The starting design was an antibody Fv against a UBP-type domain-containing protein from Streptomyces, possibly just one domain of it. All structures and binding changes here are a model's predictions, not experimental observations.

Target: MTSPHGIDPAVPPSGTGCVECDAGGGWWFHLRRCAQCGHIGCCDDSPGKHATAHARDSGHPVIRSFEPGEAWFYDYETSEGYASGPPLAPPESHPVDQPTPGPAGRVPADWADRLG

Starting Fv: VH: DVQLQESGPSLVKPSQTLSLTCSVTGDSITDNSWSWIRKFPGNRLEYMGYVSPSGMIFYNPSLKSRISITRDTSKNQYYLDLNSVTTEDTATYYCANGHGKYWGQGTLVTVSA VL: DIVLTQSPATLSVTPGNSVSLSCRASQSVRQLLHWYQQKSHESPRLLIKYASRRVSGIPSRFRGRGRGTRFRLSINSVETEDFGMYFCQQTLTPNQTFGGGTKLEIK

The two are predicted to dock like this:
């Protein structure tokens, strides 16, 4: 498979948590990986919505889920989701034993109620 | 506090477009994910798709060629368009928030010649 | 698609007795499995999120358990208000799916 627009398979993820949440003391529900630069940001159900903000600010259009067992991609430019895509540089997900939502110690006890 | 209400026609002819509106009060449309779900005769539920707080859209692949979900943040509404309907699209249509806590009352749409 | 298979299709019970409803996923959904009740002429009502978290206001007689592919909803000492349909839903994938439902009815 060729390297599609907005995907650089050689770039590893920035880490195992949302960059902006870790810097600012926030928490996340699920994590997304920028398929172009490896930025890890929190999903749209998270308070910070940092993956979407990164896509907007960087112009990098494609994300992949960074959740264990998920392989889907989303393209912000086309508004299309894909069940799978090219393998990206490991790790493919945050560790399976990492809390979801996370990180430990910053998640409010009533997080499930906050999601709606 | 949060309330959802479906509105639109109860009868649509085959080959036409089914268009529904969900009006949301008690929450801003940009603060939640919003879904369309339908229940067929015989109690089968089908998830149709959703729009995220930032406007990300996901559609059920079985509907992808026919479905459109959009929203109007100034009116605090989101919409379902389902093109080229057949009698198999007869169902009760619900709007709901993406986490399933809040649902509209549902609207029966019958597709019949 | 992830297929959710609920059993039994119909469960008849005398009020006061306890029941357990099954939901099986065709592949692991981790703990992203939710339970709804739907009574006649009403919208679905969320009972349990994330396999085991009871929604605020749901009576403690409702309990969810499981992870991966096997999930159960237990209702301890069924009350007359509990009769109706019960659905499981997975949200692991954006293409979310529901089970076929279990009808809980008076024996």
């Amino acid at each position: 498979m060729t390297s599609p627009h907005g995907i650089d398979p050689a770039v590893p993820p920035s880490g195992t948590g949302c960059v902006e949440c870790d810097a600012g003391g926030g928490w996340w529900f699920h994590l997304r990986r920028c398929a172009q630069c490896g930025h890890i940001g929190c999903c749209d159900d998270s308070p910070g919505k940092h993956a979407t903000a990164h896509a907007r600010d960087s112009g990098h259009p494609v994300i992949r889920s960074f959740e264990p067992g998920e392989a889907w991609f989303y393209d912000y430019e086309t508004s299309e989701g894909y069940a799978s895509g090219p393998p990206l540089a490991p790790p493919e997900s945050h560790p399976v034993d990492q809390p979801t939502p996370g990180p430990a110690g910053r998640v409010p006890a009533d997080w499930a109620d906050r999601l709606g | 506090d949060v309330q959802l209400q479906e509105s639109g026609p109860s009868l649509v002819k085959p080959s036409q477009t089914l268009s529904l509106t969900c009006s949301v009060t008690g929450d801003s449309i940009t603060d939640n994910s919003w879904s369309w779900i339908r229940k067929f005769p015989g109690n089968r539920l089908e998830y149709m798709g959703y729009v995220s707080p930032s406007g990300m859209i996901f559609y059920n692949p079985s509907l992808k060629s026919r479905i459109s979900i959009t929203r109007d943040t100034s009116k605090n509404q989101y919409y379902l368009d389902l093109n080229s309907v057949t009698t198999e699209d007869t169902a009760t249509y619900y709007c709901a928030n993406g986490h399933g806590k809040y649902w509209g009352q549902g609207t029966l749409v019958t597709v019949s010649a | 698609d992830i297929v959710l298979t609920q059993s039994p299709a119909t469960l008849s019970v005398t009020p006061g007795n306890s029941v357990s409803l099954s939901c099986r996923a065709s592949q692991s959904v981790r703990q992203l499995l939710h339970w709804y009740q739907q009574k006649s002429h009403e919208s679905p009502r969320l009972l349990i999120k994330y396999a085991s978290r009871r929604v605020s206001g749901i009576p403690s007689r409702f309990r969810g358990r499981g992870r991966g592919t096997r999930f159960r909803l237990s209702i301890n000492s069924v009350e007359t208000e509990d009769f109706g349909m019960y659905f499981c839903q997975q949200t692991l994938t954006p293409n979310q799916t529901f089970g076929g439902g279990t009808k809980l009815e008076i024996k």

With each chain numbered sequentially, heavy-chain CDR-H2 lay against target Asp44, Trp72, Tyr74 and Tyr76, while CDR-H3 reached Asp45, Leu115 and Gly116. Light-chain CDR-L1 met target His30, Glu67 and Glu70, CDR-L2 covered Phe29, Trp111 and Ala112, and CDR-L3 touched Glu70 and Trp72.

## Mutant 1

The first replacement was heavy-chain Ser52→Thr. The serine hydrogen-bonded to target Asp44 and rested against it. For this mutant, predicted binding was higher, and it became the current lead. Threonine made the same contacts, so they don't explain the gain, though its branched side chain may have steadied the hydroxyl.

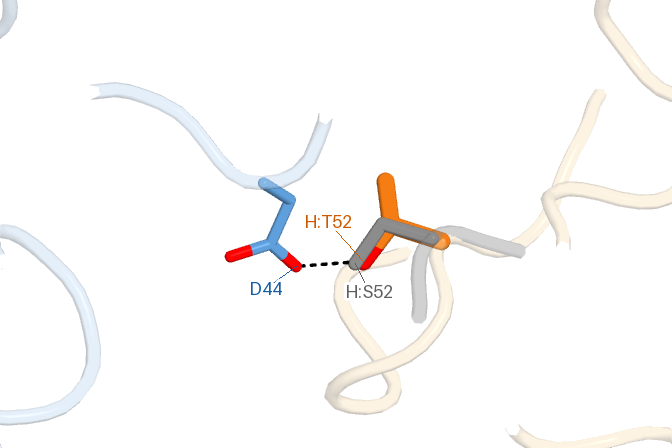
Heavy-chain Ser52→Thr beside target Asp44, with the old side chain gray, the new one orange and target residues blue. The close-ups each come from a single predicted structure, whose polar contacts are dashed; the discussion ignores those that don't recur across predictions.

## Mutant 2

Next came light-chain Leu32→Phe + Asn95→Phe. The leucine touched target His30, and the asparagine had no lasting contact. The predicted result was an improvement, and both were carried forward.

Phe32 reached target Phe29, His30 and Thr100, while Phe95 lay against Trp72, Tyr82 and Ala83. Light-chain Arg30 and Gln31 gained hydrogen bonds to target Thr100, and light-chain Lys49 formed a salt bridge with target Asp113. Both rings plausibly filled space beside target aromatics, but their shares could not be separated.

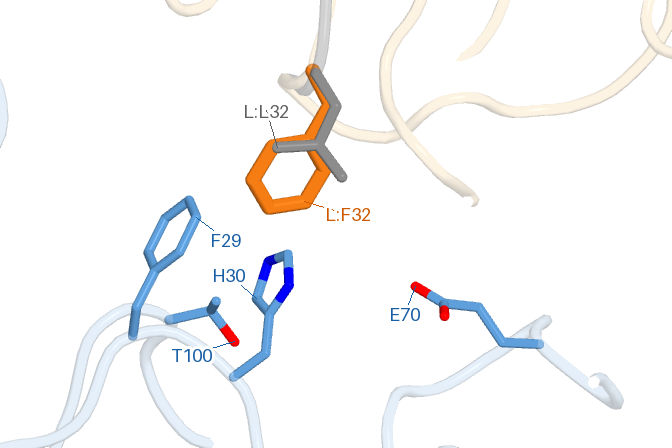
Light-chain Leu32→Phe with target Phe29, His30, Glu70 and Thr100.

## Mutant 3

This combined heavy-chain Thr52→Asp + light-chain Phe95→Asn. The threonine hydrogen-bonded to target Asp44, and the ring contacted Trp72, Tyr82 and Ala83. Carrying both, the Fv was predicted to bind far worse than the current lead. No reliable docking emerged, so charge repulsion from Asp44 and loss of the ring are only suspects.

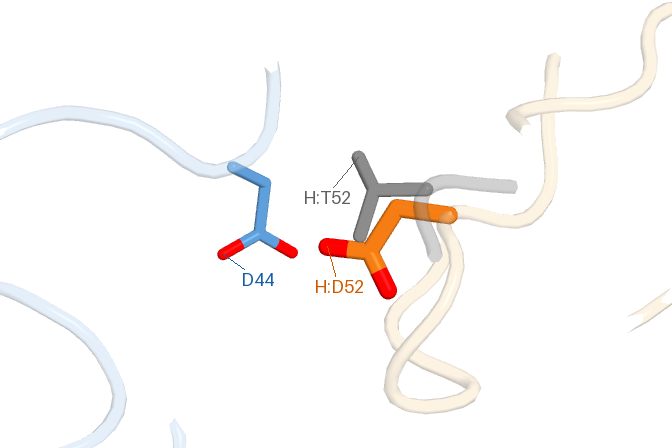
Heavy-chain Thr52→Asp near target Asp44, with the mutant laid onto the earlier design's pose.

## Mutant 4

Heavy-chain Ser54→Asp replaced a serine that bonded to target Asp44 through both backbone and side chain, and touched target Thr52. Relative to the current lead, modelled binding deteriorated. The backbone bond survived, but a negative charge now sat near Asp44 in place of a hydrogen-bond donor, the likely cost.

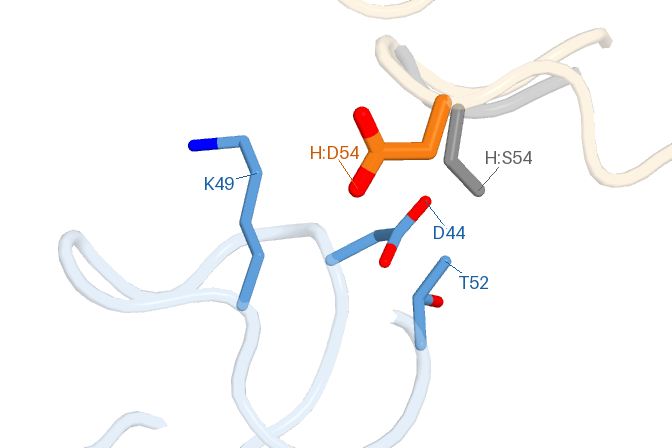
Heavy-chain Ser54→Asp with target Asp44, Lys49 and Thr52.

## Mutant 5

The replacements were heavy-chain Phe58→Trp + light-chain Arg30→His. Phe58 lay against target Trp72 and Tyr74, while Arg30 paired with Glu67, touched Pro68 and bonded to Thr100. In the model, the change seemed to hurt badly.

Trp58 kept its neighbours and added target Gly81, whereas the histidine only grazed Pro68. Losing arginine's reach and charge is the likelier cause, although neither replacement was tried alone.

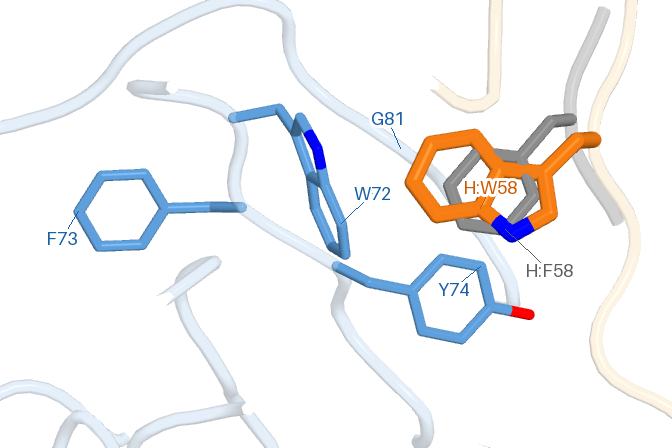
Heavy-chain Phe58→Trp with target Trp72, Phe73, Tyr74 and Gly81.

## Mutant 6

Heavy-chain Thr52→Ser + light-chain Phe95→His altered the residues meeting target Asp44 and the Trp72 patch, respectively. If these were made, binding would probably be severely compromised, according to the model.

Serine still bonded to Asp44, but His95 found no stable contact, and heavy-chain Phe58 lost target Tyr74. Serine had already fared worse than threonine, and the smaller, more polar ring probably added to the loss.

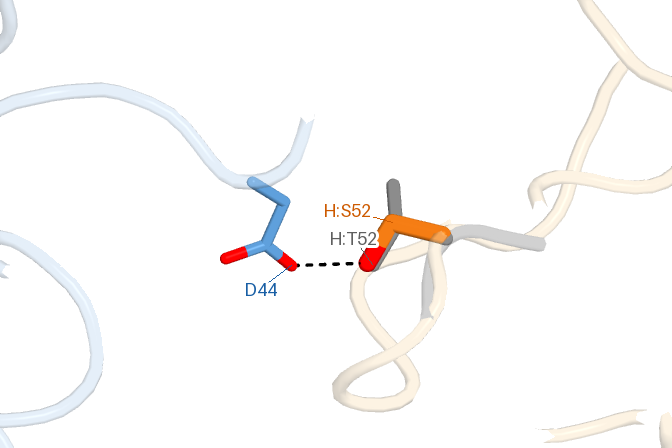
Heavy-chain Thr52→Ser beside target Asp44.

## Mutant 7

Heavy-chain Met56→Tyr replaced a side chain nestled against target Tyr74 and Tyr76. For this mutant, predicted binding was much lower. Tyrosine kept Tyr76 but traded Tyr74 for target Thr52, suggesting that a rigid ring fitted here less well than flexible methionine.

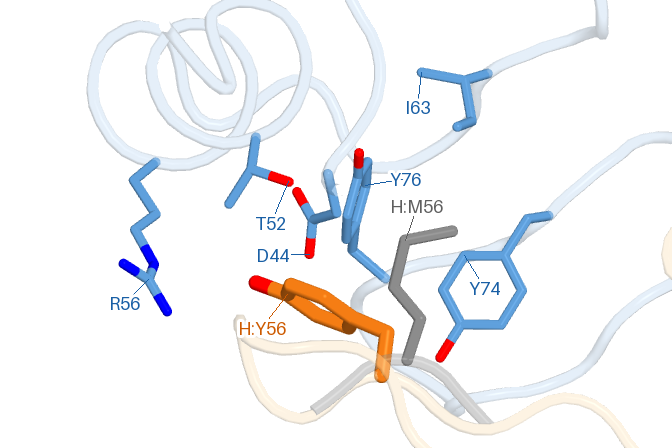
Heavy-chain Met56→Tyr with target Asp44, Thr52, Tyr74 and Tyr76.

## Mutant 8

Heavy-chain Met56→Tyr + His99→Phe paired that replacement with one in CDR-H3, where histidine bonded to target Asp45 and the Leu115 backbone and touched Gly116. The prediction was a setback against the current lead, though milder than with Tyr56 alone.

Phe99 made no hydrogen bonds but lay against all three residues, and Tyr56 now reached target Tyr74 too. Phe99 apparently offset some of the damage, but was never tried with Met56.

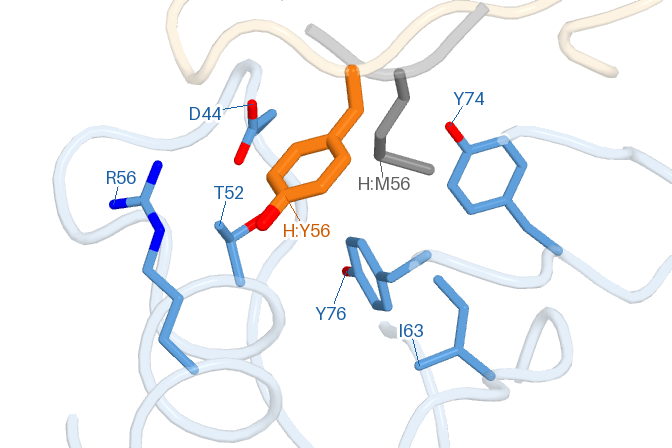
Heavy-chain Met56→Tyr, from the double mutant, with target Asp44, Thr52, Tyr74 and Tyr76.

## Mutant 9

In light-chain Arg53→Gly + Phe95→Pro, the original arginine rested on target Trp111 and Ala112, and the ring on Trp72, Tyr82 and Ala83. Carrying these, the Fv was expected to bind far worse than the current lead. The model could not place it reliably. Removing two large contacting side chains, and perhaps reshaping their loops, could account for that.

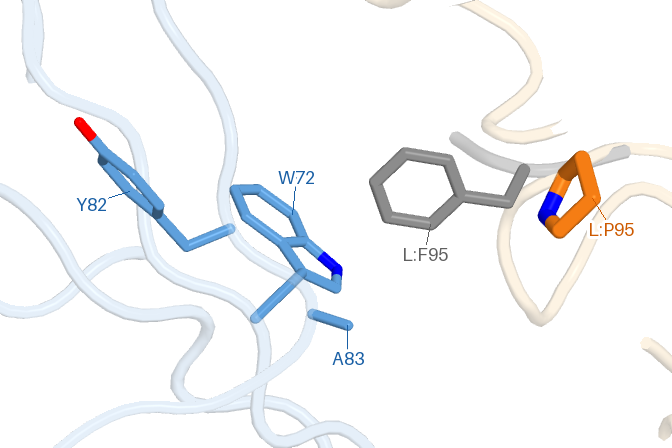
Light-chain Phe95→Pro with target Trp72, Tyr82 and Ala83.

## Mutant 10

Light-chain Pro94→Leu changed another neighbour of target Trp72. Relative to the current lead, computed binding deteriorated sharply.

Leucine still touched Trp72, but heavy-chain Ile57 lost its backbone bond to target Tyr74, and light-chain Arg30 and Phe32 each lost a contact. Proline may have held CDR-L3 in a shape that seated both chains.

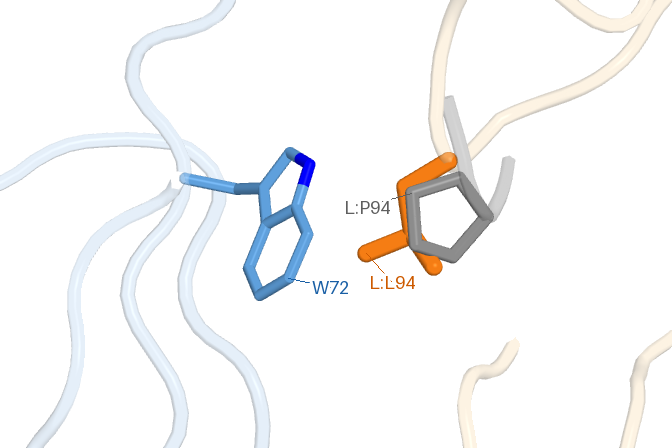
Light-chain Pro94→Leu beside target Trp72.

## Mutant 11

This was heavy-chain Ile57→Leu + light-chain Leu92→Asn. Ile57 bonded through its backbone to target Tyr74, and Leu92 touched Glu70. The pair seemed to help in the prediction, and became part of the current lead.

Leu57 kept the backbone bond, Asn92 only brushed target His30 and Glu70, and light-chain Phe95 lost target Tyr82. These contacts don't explain the gain, and neither replacement can be credited alone.

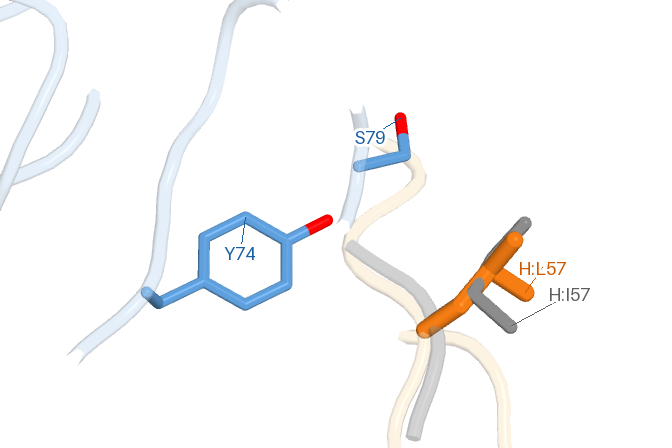
Heavy-chain Ile57→Leu with target Tyr74 and Ser79.

## Mutant 12

Light-chain Phe95→Ile replaced the ring lying on target Trp72. If this were made, the model suggested, binding would be badly compromised.

Isoleucine held no contact, and heavy-chain Phe58 lost target Tyr74. This isolated position 95: hydrophobicity alone was apparently not enough, and phenylalanine's reach and flat face probably mattered.

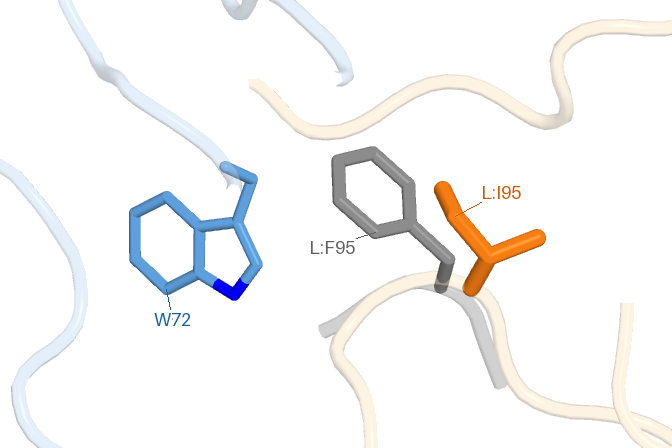
Light-chain Phe95→Ile beside target Trp72.

## Mutant 13

Heavy-chain Thr52→Val + His99→Leu changed a hydrogen-bond partner of target Asp44 and a ring resting on Leu115 and Gly116. For this pair, predicted binding was far lower.

Valine hardly reached Asp44, leucine only skimmed Gly116, and three other CDR-H2 contacts disappeared. Valine resembles threonine without the hydroxyl, so the missing bond probably contributed, as may the missing ring at 99.

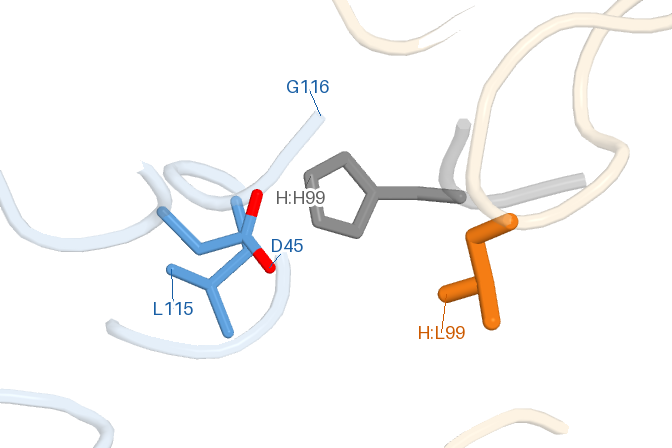
Heavy-chain His99→Leu with target Asp45, Leu115 and Gly116.

## Mutant 14

Next was heavy-chain Met56→Ser + light-chain Arg53→Lys. Methionine now spanned target Asp44, Tyr74 and Tyr76, while arginine touched Trp111 and Ala112. The computed outcome was a major setback.

Lysine kept both contacts, but serine retained only Tyr74, and light-chain Arg30 lost its bond to target Thr100. An underfilled position 56 seems the likelier cause, though lysine was not cleared.

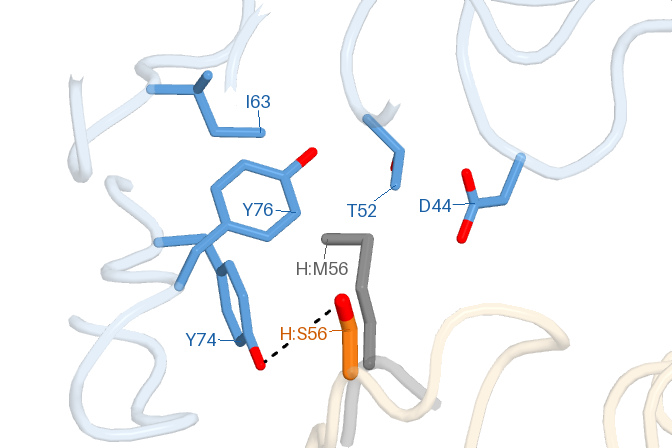
Heavy-chain Met56→Ser with target Asp44, Thr52, Tyr74 and Tyr76.

## Mutant 15

Light-chain Pro94→Ile again replaced the proline against target Trp72. Carrying it, the Fv was predicted to bind worse than the current lead.

Isoleucine kept Trp72 and gained a backbone bond to target Glu70, perhaps making it less costly than leucine. Heavy-chain position 57 again lost its bond to target Tyr74, consistent with a structural role for proline.

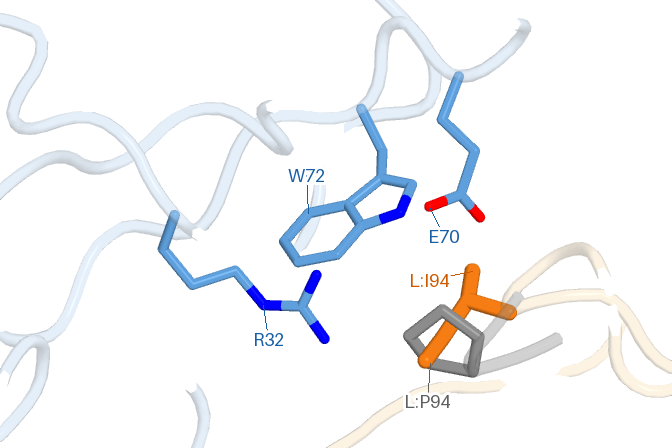
Light-chain Pro94→Ile with target Arg32, Glu70 and Trp72.

## Mutant 16

Light-chain Phe32→Arg + Tyr50→Asn replaced two rings, one against target Phe29, His30 and Thr100, the other against Phe29, Trp111 and Ala112. Relative to the current lead, predicted binding deteriorated greatly.

The Fv shifted. Arg32 bonded to target His30 and paired with Glu70, but Asn50 held no contact, and light-chain Arg30 traded target Glu67 and Thr100 for Glu70 and the Pro68 backbone. The new polar contacts apparently could not replace the aromatic packing.

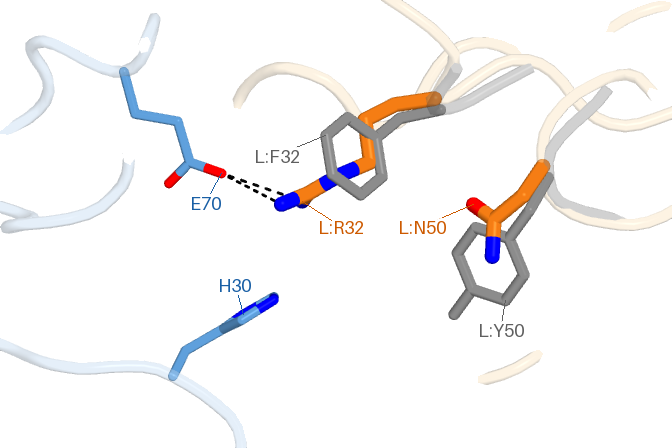
Light-chain Phe32→Arg + Tyr50→Asn with target His30 and Glu70, the old binder laid onto the new pose.

## The best design and what the target wants

Mutant 11 was the best overall, with a confidently modelled interface and far better predicted binding than the start. It carried heavy-chain Ser52→Thr + Ile57→Leu and light-chain Leu32→Phe + Leu92→Asn + Asn95→Phe.

Final Fv: VH: DVQLQESGPSLVKPSQTLSLTCSVTGDSITDNSWSWIRKFPGNRLEYMGYVTPSGMLFYNPSLKSRISITRDTSKNQYYLDLNSVTTEDTATYYCANGHGKYWGQGTLVTVSA VL: DIVLTQSPATLSVTPGNSVSLSCRASQSVRQFLHWYQQKSHESPRLLIKYASRRVSGIPSRFRGRGRGTRFRLSINSVETEDFGMYFCQQTNTPFQTFGGGTKLEIK

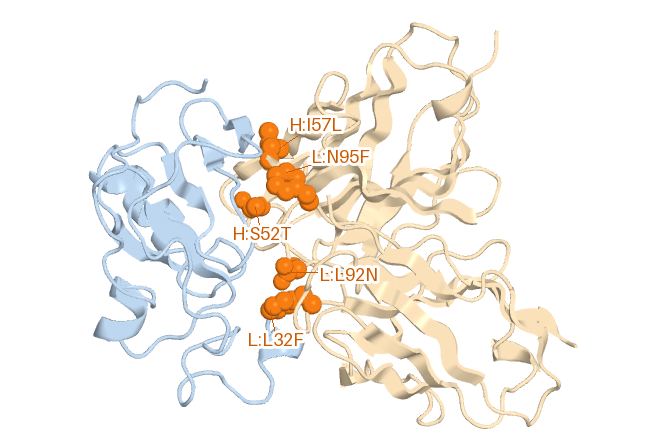
The whole final complex, with the target pale blue, the Fv pale orange and side chains that differ from the start as orange spheres.

Around target Asp44, the predictions favor small hydroxyl side chains: threonine at heavy-chain 52 and serine at 54. Along target Trp72, Tyr74 and Tyr76, they favor flexible heavy-chain Met56, a backbone bond from heavy-chain 57, and light-chain Pro94 and Phe95, with heavy-chain Phe58 completing the patch.

With less certainty, since these positions changed only in pairs, they favor aromatics at light-chain 32 and 50 around target Phe29, light-chain Arg30 reaching target Glu67 and Thr100, light-chain Arg53 on target Trp111, and a ring at heavy-chain 99 against target Leu115 and Gly116.

They argue against placing negative charge beside target Asp44, putting a bulky ring or a very short side chain at heavy-chain 56, replacing light-chain Pro94 with a branched hydrophobic residue, and trading the light-chain rings for polar or aliphatic side chains.